User: How does a binder cover a greasy patch bordered by both acidic and basic side chains? My target is a bacterial DUF2089 domain-containing protein.

Target sequence: MNREQVAERKEPNVDWQELTDLTRGQPFVVERVRLAGSGVAIEGEFEPPQLARLGIDDQVFVAAFVRSHGSIKEMERTFGVSYPTIKSRLKRIAESLDFVADA

Starting 77-residue minibinder: SEEDEEIEEEIKRLRKEIAEMFRELARRVEENGGDEELGDEVRFAIFMFKNAMKQKNIRMKLQLFKHLAKKLQELLQ

Structure prediction before any mutation:
Amino acid sequence: MNREQVAERKEPNVDWQELTDLTRGQPFVVERVRLAGSGVAIEGEFEPPQLARLGIDDQVFVAAFVRSHGSIKEMERTFGVSYPTIKSRLKRIAESLDFVADA
Amino acid sequence: SEEDEEIEEEIKRLRKEIAEMFRELARRVEENGGDEELGDEVRFAIFMFKNAMKQKNIRMKLQLFKHLAKKLQELLQ
Repeated sequence: MNREQVAERKEPNVDWQELTDLTRGQPFVVERVRLAGSGVAIEGEFEPPQLARLGIDDQVFVAAFVRSHGSIKEMERTFGVSYPTIKSRLKRIAESLDFVADA
Repeated sequence: SEEDEEIEEEIKRLRKEIAEMFRELARRVEENGGDEELGDEVRFAIFMFKNAMKQKNIRMKLQLFKHLAKKLQELLQ
């Protein structure tokens, strides 16, 4: 079995942030994942988790929120912005996220 | 290694563009009477810049700088 050949030419790679920008928050499905080391491909219909669909600015903001243990005052200090600005951004991000429903 | 050198050059180019955009945004905040919303967006962008500068993975650093440049261009419009 000699199936481990790698094609030298490939379409331009789109990194994850660019993909998130191109989809503009529209739902999408990943159909093929290739393991970087072995080249084994896994095909299916994989829905990205909603946190992966956040833009990088919002991902950083959420990470800071978690690291601050939800302290708005610490968020103000971290970014150097006012309480209303922190609150407004949190509201927008929260509105873009859904809770997983219980069965 | 040669791909890494290309990435480093692109990062260098983007840093120069970002510095120019930060200067122009600062000027606009001052001229608009201290536009609080634009000022806050610039401060968020400064945080993102500092965060990108700390990134040791050069591919991730490039991605962060590309995103930051695009964001600053949007703020300038």

Model: It has to fit the nonpolar surface while accommodating the charges. Binder helix 2 lays Phe44, Phe47 and Met48 across a patch including target Val60, Phe61, Phe79 and Val81, while helix 3 meets target Ile56 and Asp57. All structures and effects here are computed predictions, with no binding measured. Each design is compared with the parent, the best binder so far.

User: Could F47L boost affinity for the target?

Model: No, it is predicted to reduce binding sharply. Binder Phe47 rests against target Val60, Thr78 and Phe79, and with leucine no reliable complex emerges. The smaller side chain probably cannot replace the ring's broad surface. The parent stays.

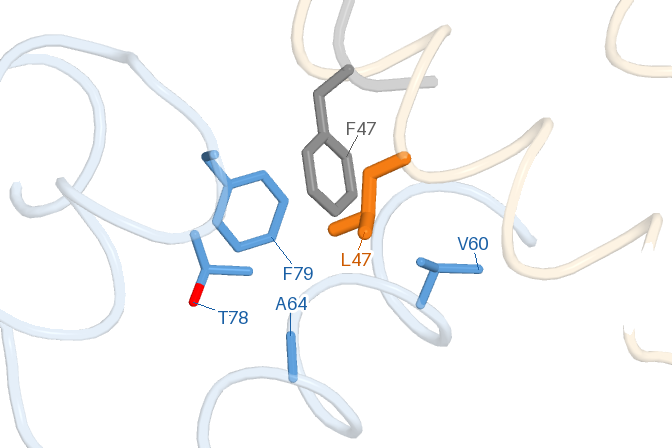
F47L beside target Val60, Thr78 and Phe79, with the old side chain gray, the new one orange and target residues blue. Only one of the repeated predictions is pictured each time, with dashes for its possible hydrogen bonds; the description keeps to bonds found in a majority of the models.

User: So if I introduce D40V and R43Q, does binding go down?

Model: Yes, predicted binding drops, so neither is kept. On helix 2, binder Asp40 hydrogen-bonds to target Thr85, which valine only grazes. Binder Arg43 bonds to the target's Gly80 backbone, whereas glutamine just leans on neighbouring Val81. Either lost bond could be responsible.

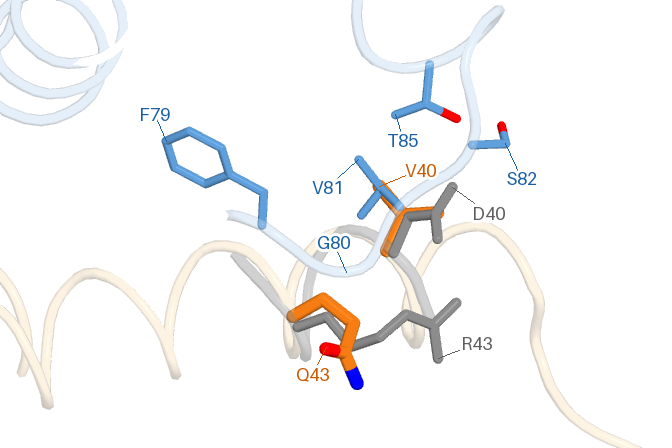
D40V and R43Q near target Gly80, Val81 and Thr85.

User: What's the verdict on E31A, R43K and M60Q?

Model: Favourable: modelled binding improves, and this becomes the parent. Binder Lys43 keeps the backbone bond to target Gly80 and lies against target Val81. Binder positions 31, in a loop, and 60, in helix 3, make no lasting contact before or after. Elsewhere, binder Lys71 gains a salt bridge to target Asp57. That may help, but no single edit can be credited.

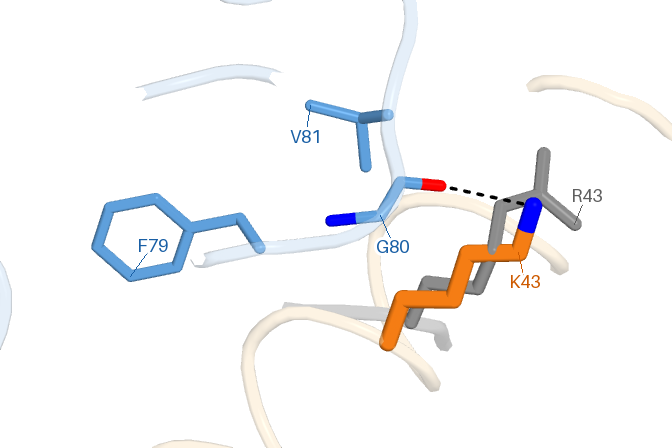
R43K beside target Phe79, Gly80 and Val81.

User: For my report, what is the expected effect of D40G, F44Y and L64R?

Model: They are expected to diminish binding greatly, leaving no trustworthy placement, and are discarded. Glycine removes the side chain that bonds to target Thr85. Tyrosine adds a hydroxyl where binder Phe44 nestles among target Phe61, Phe79 and Val81, and arginine puts charge where binder Leu64 meets target Ile56. Burying polar groups is costly, though any of the three could be at fault.

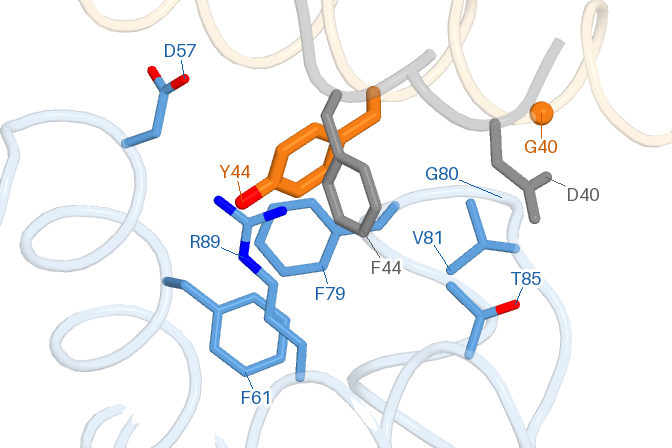
F44Y and D40G with target Phe61, Phe79, Val81 and Thr85.

User: Does F47Y do anything to binding at all?

Model: Not really, it is predicted to be neutral. Tyrosine covers target Val60, Thr78 and Phe79 just as phenylalanine does, suggesting that the shared ring does the work. The parent keeps Phe47.

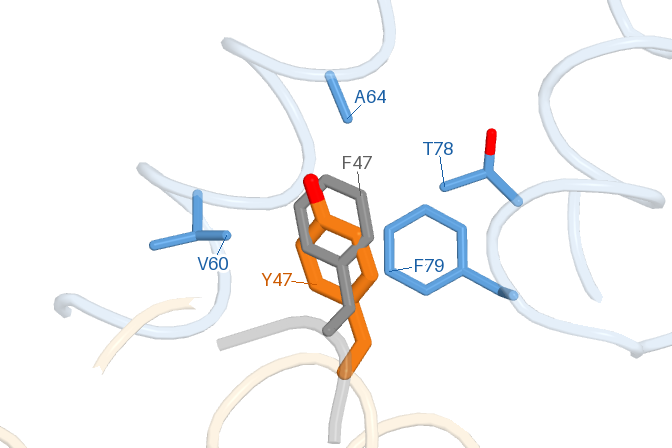
F47Y beside target Val60, Thr78 and Phe79.

User: Could F47W boost affinity?

Model: No, it reduces predicted binding and is dropped. Tryptophan reaches the same three target residues, and binder Phe44 even gains contact with target Ile86. The contacts don't explain the loss, though the larger ring may fit less comfortably.

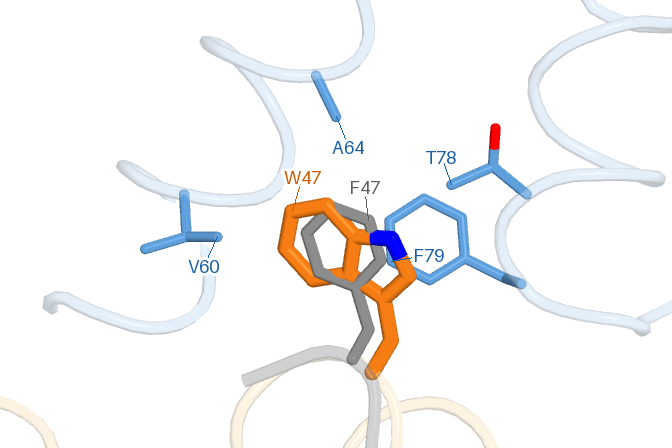
F47W beside target Val60, Thr78 and Phe79.

User: If I introduce N51Y, does binding go down?

Model: No, computed binding goes up, and Tyr51 joins the parent. Binder Asn51, on helix 2, only brushes target Val60, whereas tyrosine settles against it. The ring plausibly extends the nonpolar cover that binder Phe47 and Met48 already give this valine.

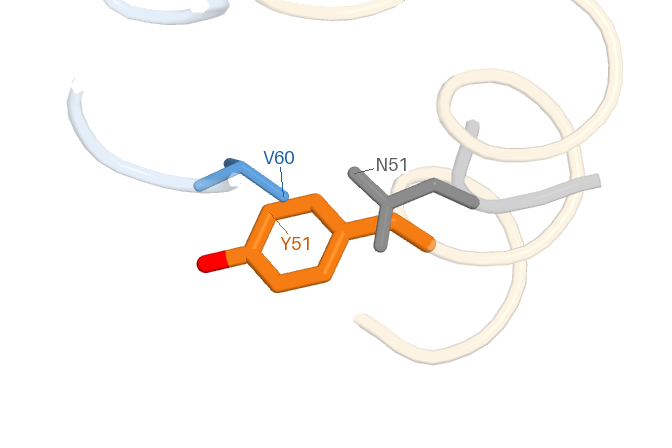
N51Y beside target Val60.

User: What's the verdict on E10R?

Model: Neutral, with predicted binding unchanged. Neither glutamate nor arginine at this helix 1 position engages the target steadily, so the reversed charge apparently has little to act on. The parent stays.

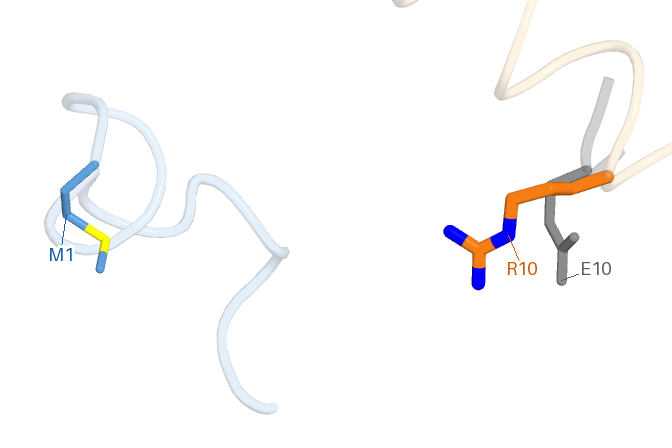
E10R with target Met1.

User: Briefly, what is the expected effect of E6R with F47Y?

Model: They are expected to diminish binding severely, and neither is kept. Binder Glu6, on helix 1, has no stable target contact, and tyrosine alone preserves the ring's contacts in an earlier parent. Yet this design has no dependable bound arrangement. The contacts cannot say whether the cause is the charge reversal, tyrosine in a parent now carrying Tyr51, or their combination.

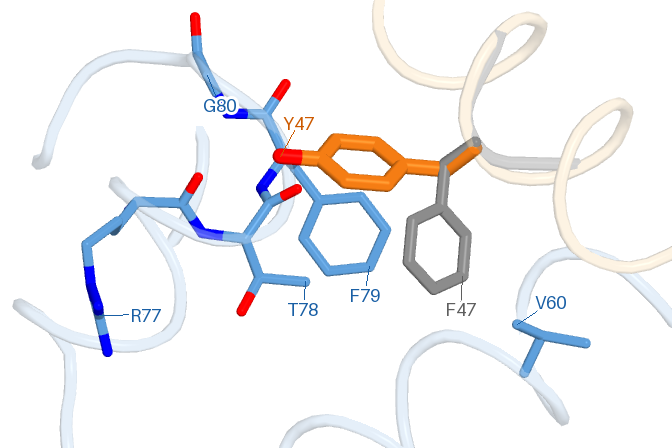
F47Y overlaid on the parent's pose, near target Val60, Thr78 and Phe79.

User: Does F47Y with K71V do anything to binding?

Model: Yes, it weakens predicted binding greatly, and the parent stands. The binder's placement becomes uncertain. Valine cannot form the salt bridge from binder Lys71, on helix 3, to target Asp57. That is a plausible cause, but the tyrosine may contribute too.

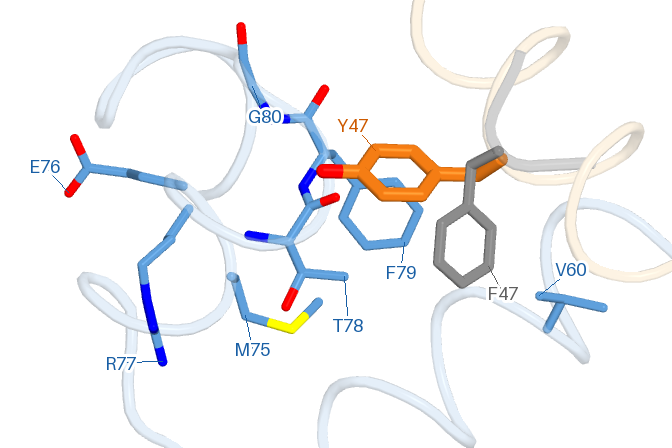
F47Y superimposed on the parent's pose, with target Val60, Arg77, Thr78 and Phe79.

User: Could E9Q and K71P boost affinity?

Model: No, predicted binding falls steeply, with no credible complex, so both are dropped. Binder Glu9, on helix 1, has no regular target partner. Proline removes the bridge to target Asp57 and may also distort helix 3, making it the likelier cause, although it is not tested alone.

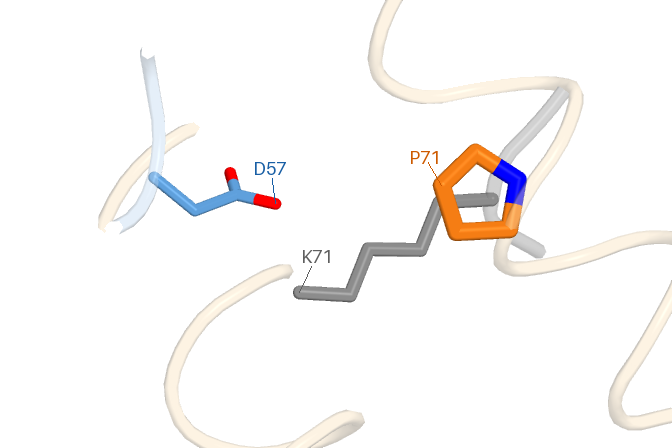
K71P laid onto the parent's pose, beside target Asp57.

User: So if I introduce I46K and E74A, does binding go down?

Model: No, it goes up in the prediction, and both enter the parent. Binder positions 46, on helix 2, and 74, on helix 3, lack persistent target contacts before and after, so the contacts leave this gain unexplained.

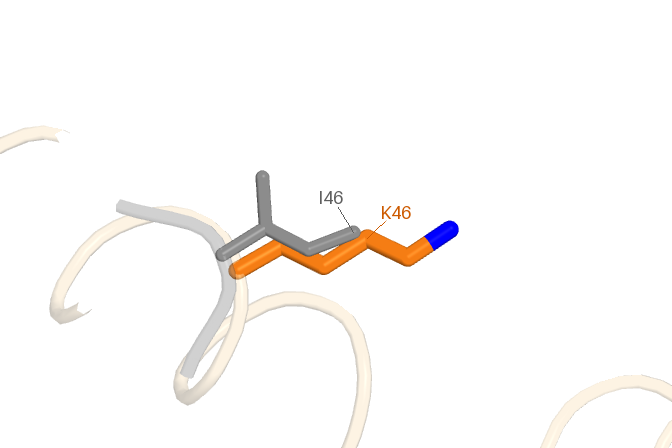
I46K, with no target residue close enough to draw.

User: What's the verdict on K71E?

Model: Unfavourable, with far weaker predicted binding. Binder Lys71 lies against target Asp57 and pairs with its charge. Glutamate instead brings two negative groups together, and the binder shifts position. This lone edit suggests that charge matching matters here, and the parent keeps lysine.

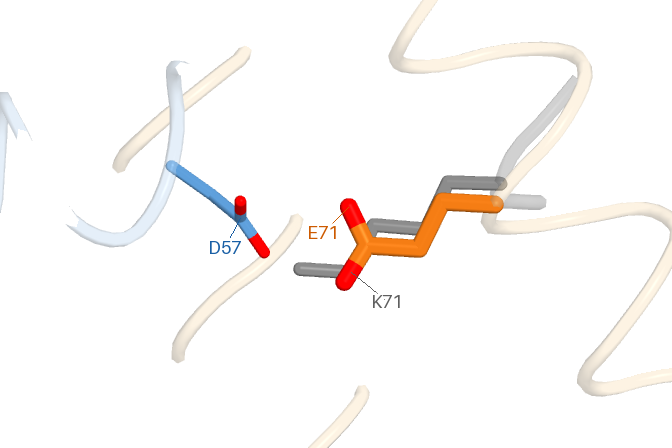
K71E beside target Asp57.

User: I need a short answer: what is the expected effect of M48D and L64M?

Model: They are expected to diminish binding, so neither carries forward. Binder Met48 covers target Val60, while aspartate gives that up and crowds the like-charged target Asp57. Binder Met64 touches target Ile56 as leucine does. New contacts elsewhere, including binder Phe47 with target Ala64, evidently don't compensate, and binder Lys71 also nears the positive target Arg89.

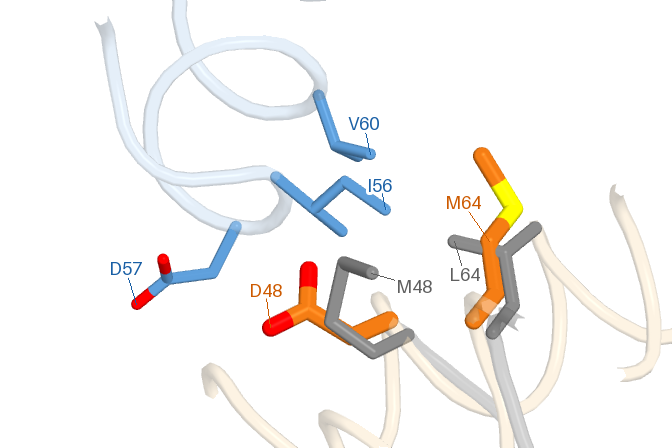
M48D and L64M with target Ile56, Asp57 and Val60.

User: Do R15T, V29I and G39S do anything at all?

Model: Not really, they are neutral in the model, and the parent stays. Binder positions 15 and 29 on helix 1, and 39 on helix 2, have no sustained target contact with either side chain.

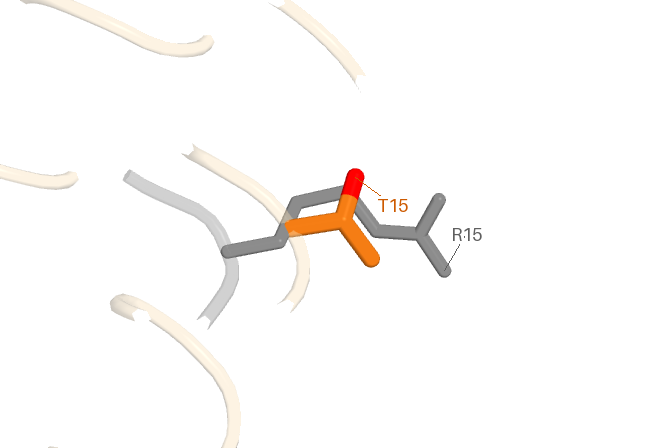
R15T, with no target residue near enough to show.

User: Could R23K boost affinity?

Model: No, predicted binding stays level. The edit preserves a positive charge on helix 1, where neither residue holds on to the target. It is not adopted.

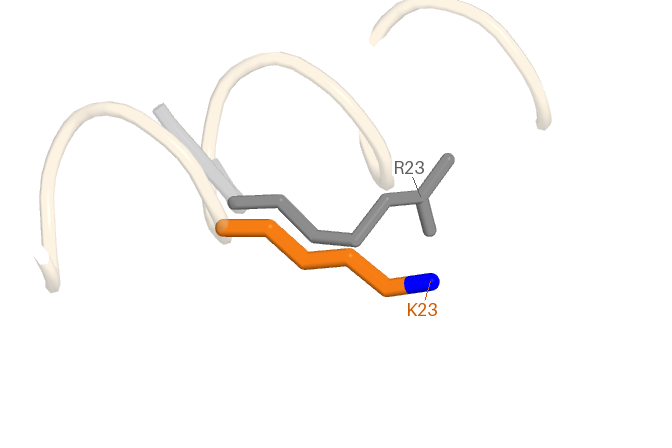
R23K, with no target residue within drawing range.

User: If I introduce G39S, Q63A and L64M, does binding go down?

Model: No, it is predicted to hold steady, and the parent remains. On helix 3, binder Gln63 touches target Asp15 and Gln17, while alanine keeps only the first. Binder Met64 retains the contact with target Ile56, which binder Met48 now also reaches, and binder position 39 still has no steady partner. Tolerance of L64M here points to M48D as the likelier cause of their joint loss.

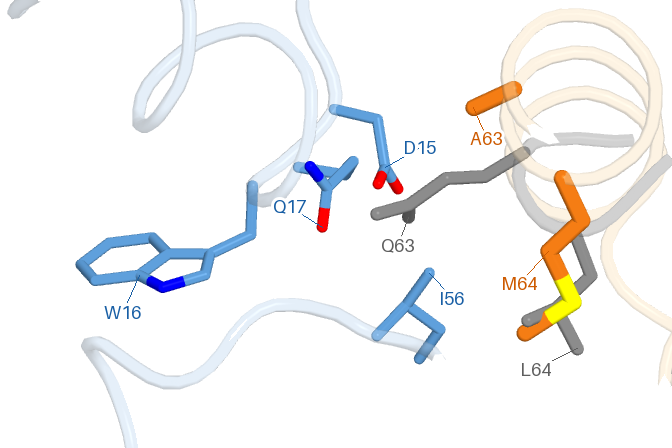
Q63A and L64M near target Asp15, Gln17 and Ile56.

User: What's the verdict on F47Y with Q73E?

Model: Neutral: computed binding is unchanged, and neither is kept. Tyrosine again covers target Val60, Thr78 and Phe79, while binder position 73 on helix 3 makes no lasting contact either way. Tyr47 can therefore coexist with Tyr51, at least in this version of the binder.

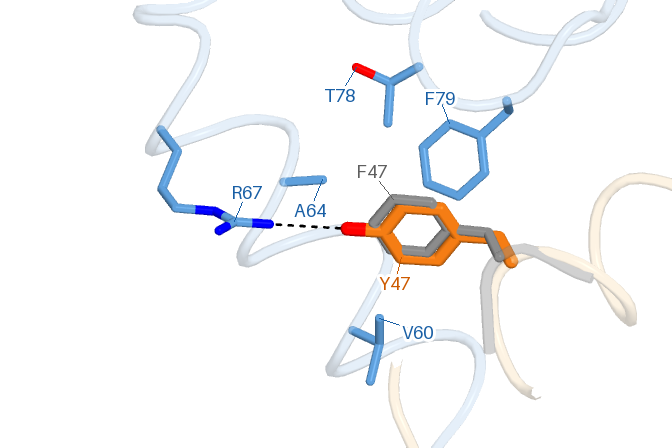
F47Y with target Val60, Thr78 and Phe79.

User: Which design is best overall, and what does this target want?

Model: The best carries E31A, R43K, I46K, N51Y, M60Q and E74A. It is predicted to bind far better than the start, with a confidently modelled interface.

Final sequence: SEEDEEIEEEIKRLRKEIAEMFRELARRVEANGGDEELGDEVKFAKFMFKYAMKQKNIRQKLQLFKHLAKKLQALLQ

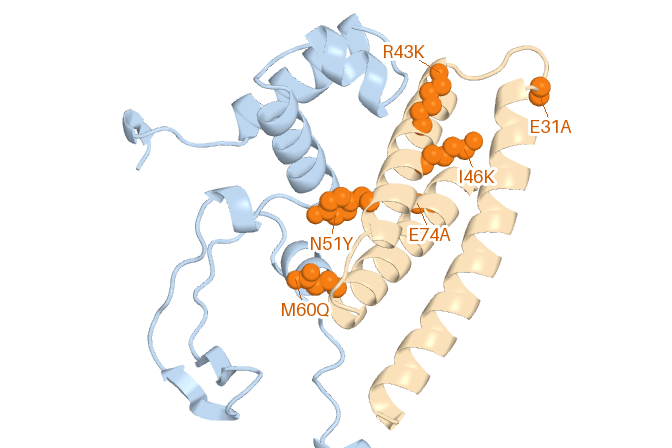
The whole final complex, with the target pale blue, the binder pale orange and side chains that differ from the start as orange spheres.

The predictions favor an aromatic, largely nonpolar face on binder helix 2. Its Phe44 sits among target Phe61, Phe79 and Val81, while its Phe47, Met48 and Tyr51 gather around target Val60. Phenylalanine is the safest choice at binder position 47: leucine does far worse, tryptophan does worse, and tyrosine is neutral at best.

Around that core, they favor keeping the binder's polar links: Asp40 to target Thr85, Lys43 to the target's Gly80 backbone, and Lys71 to target Asp57. Binder His67 also bonds to that aspartate, though no edit tests it. Binder position 64 accepts leucine or methionine against target Ile56.

They disfavor acidic side chains facing target Asp57, clearly at binder position 71 and probably at 48. On the weaker evidence of combined edits, they also argue against valine or proline at 71, and against adding polarity at 44 and 64.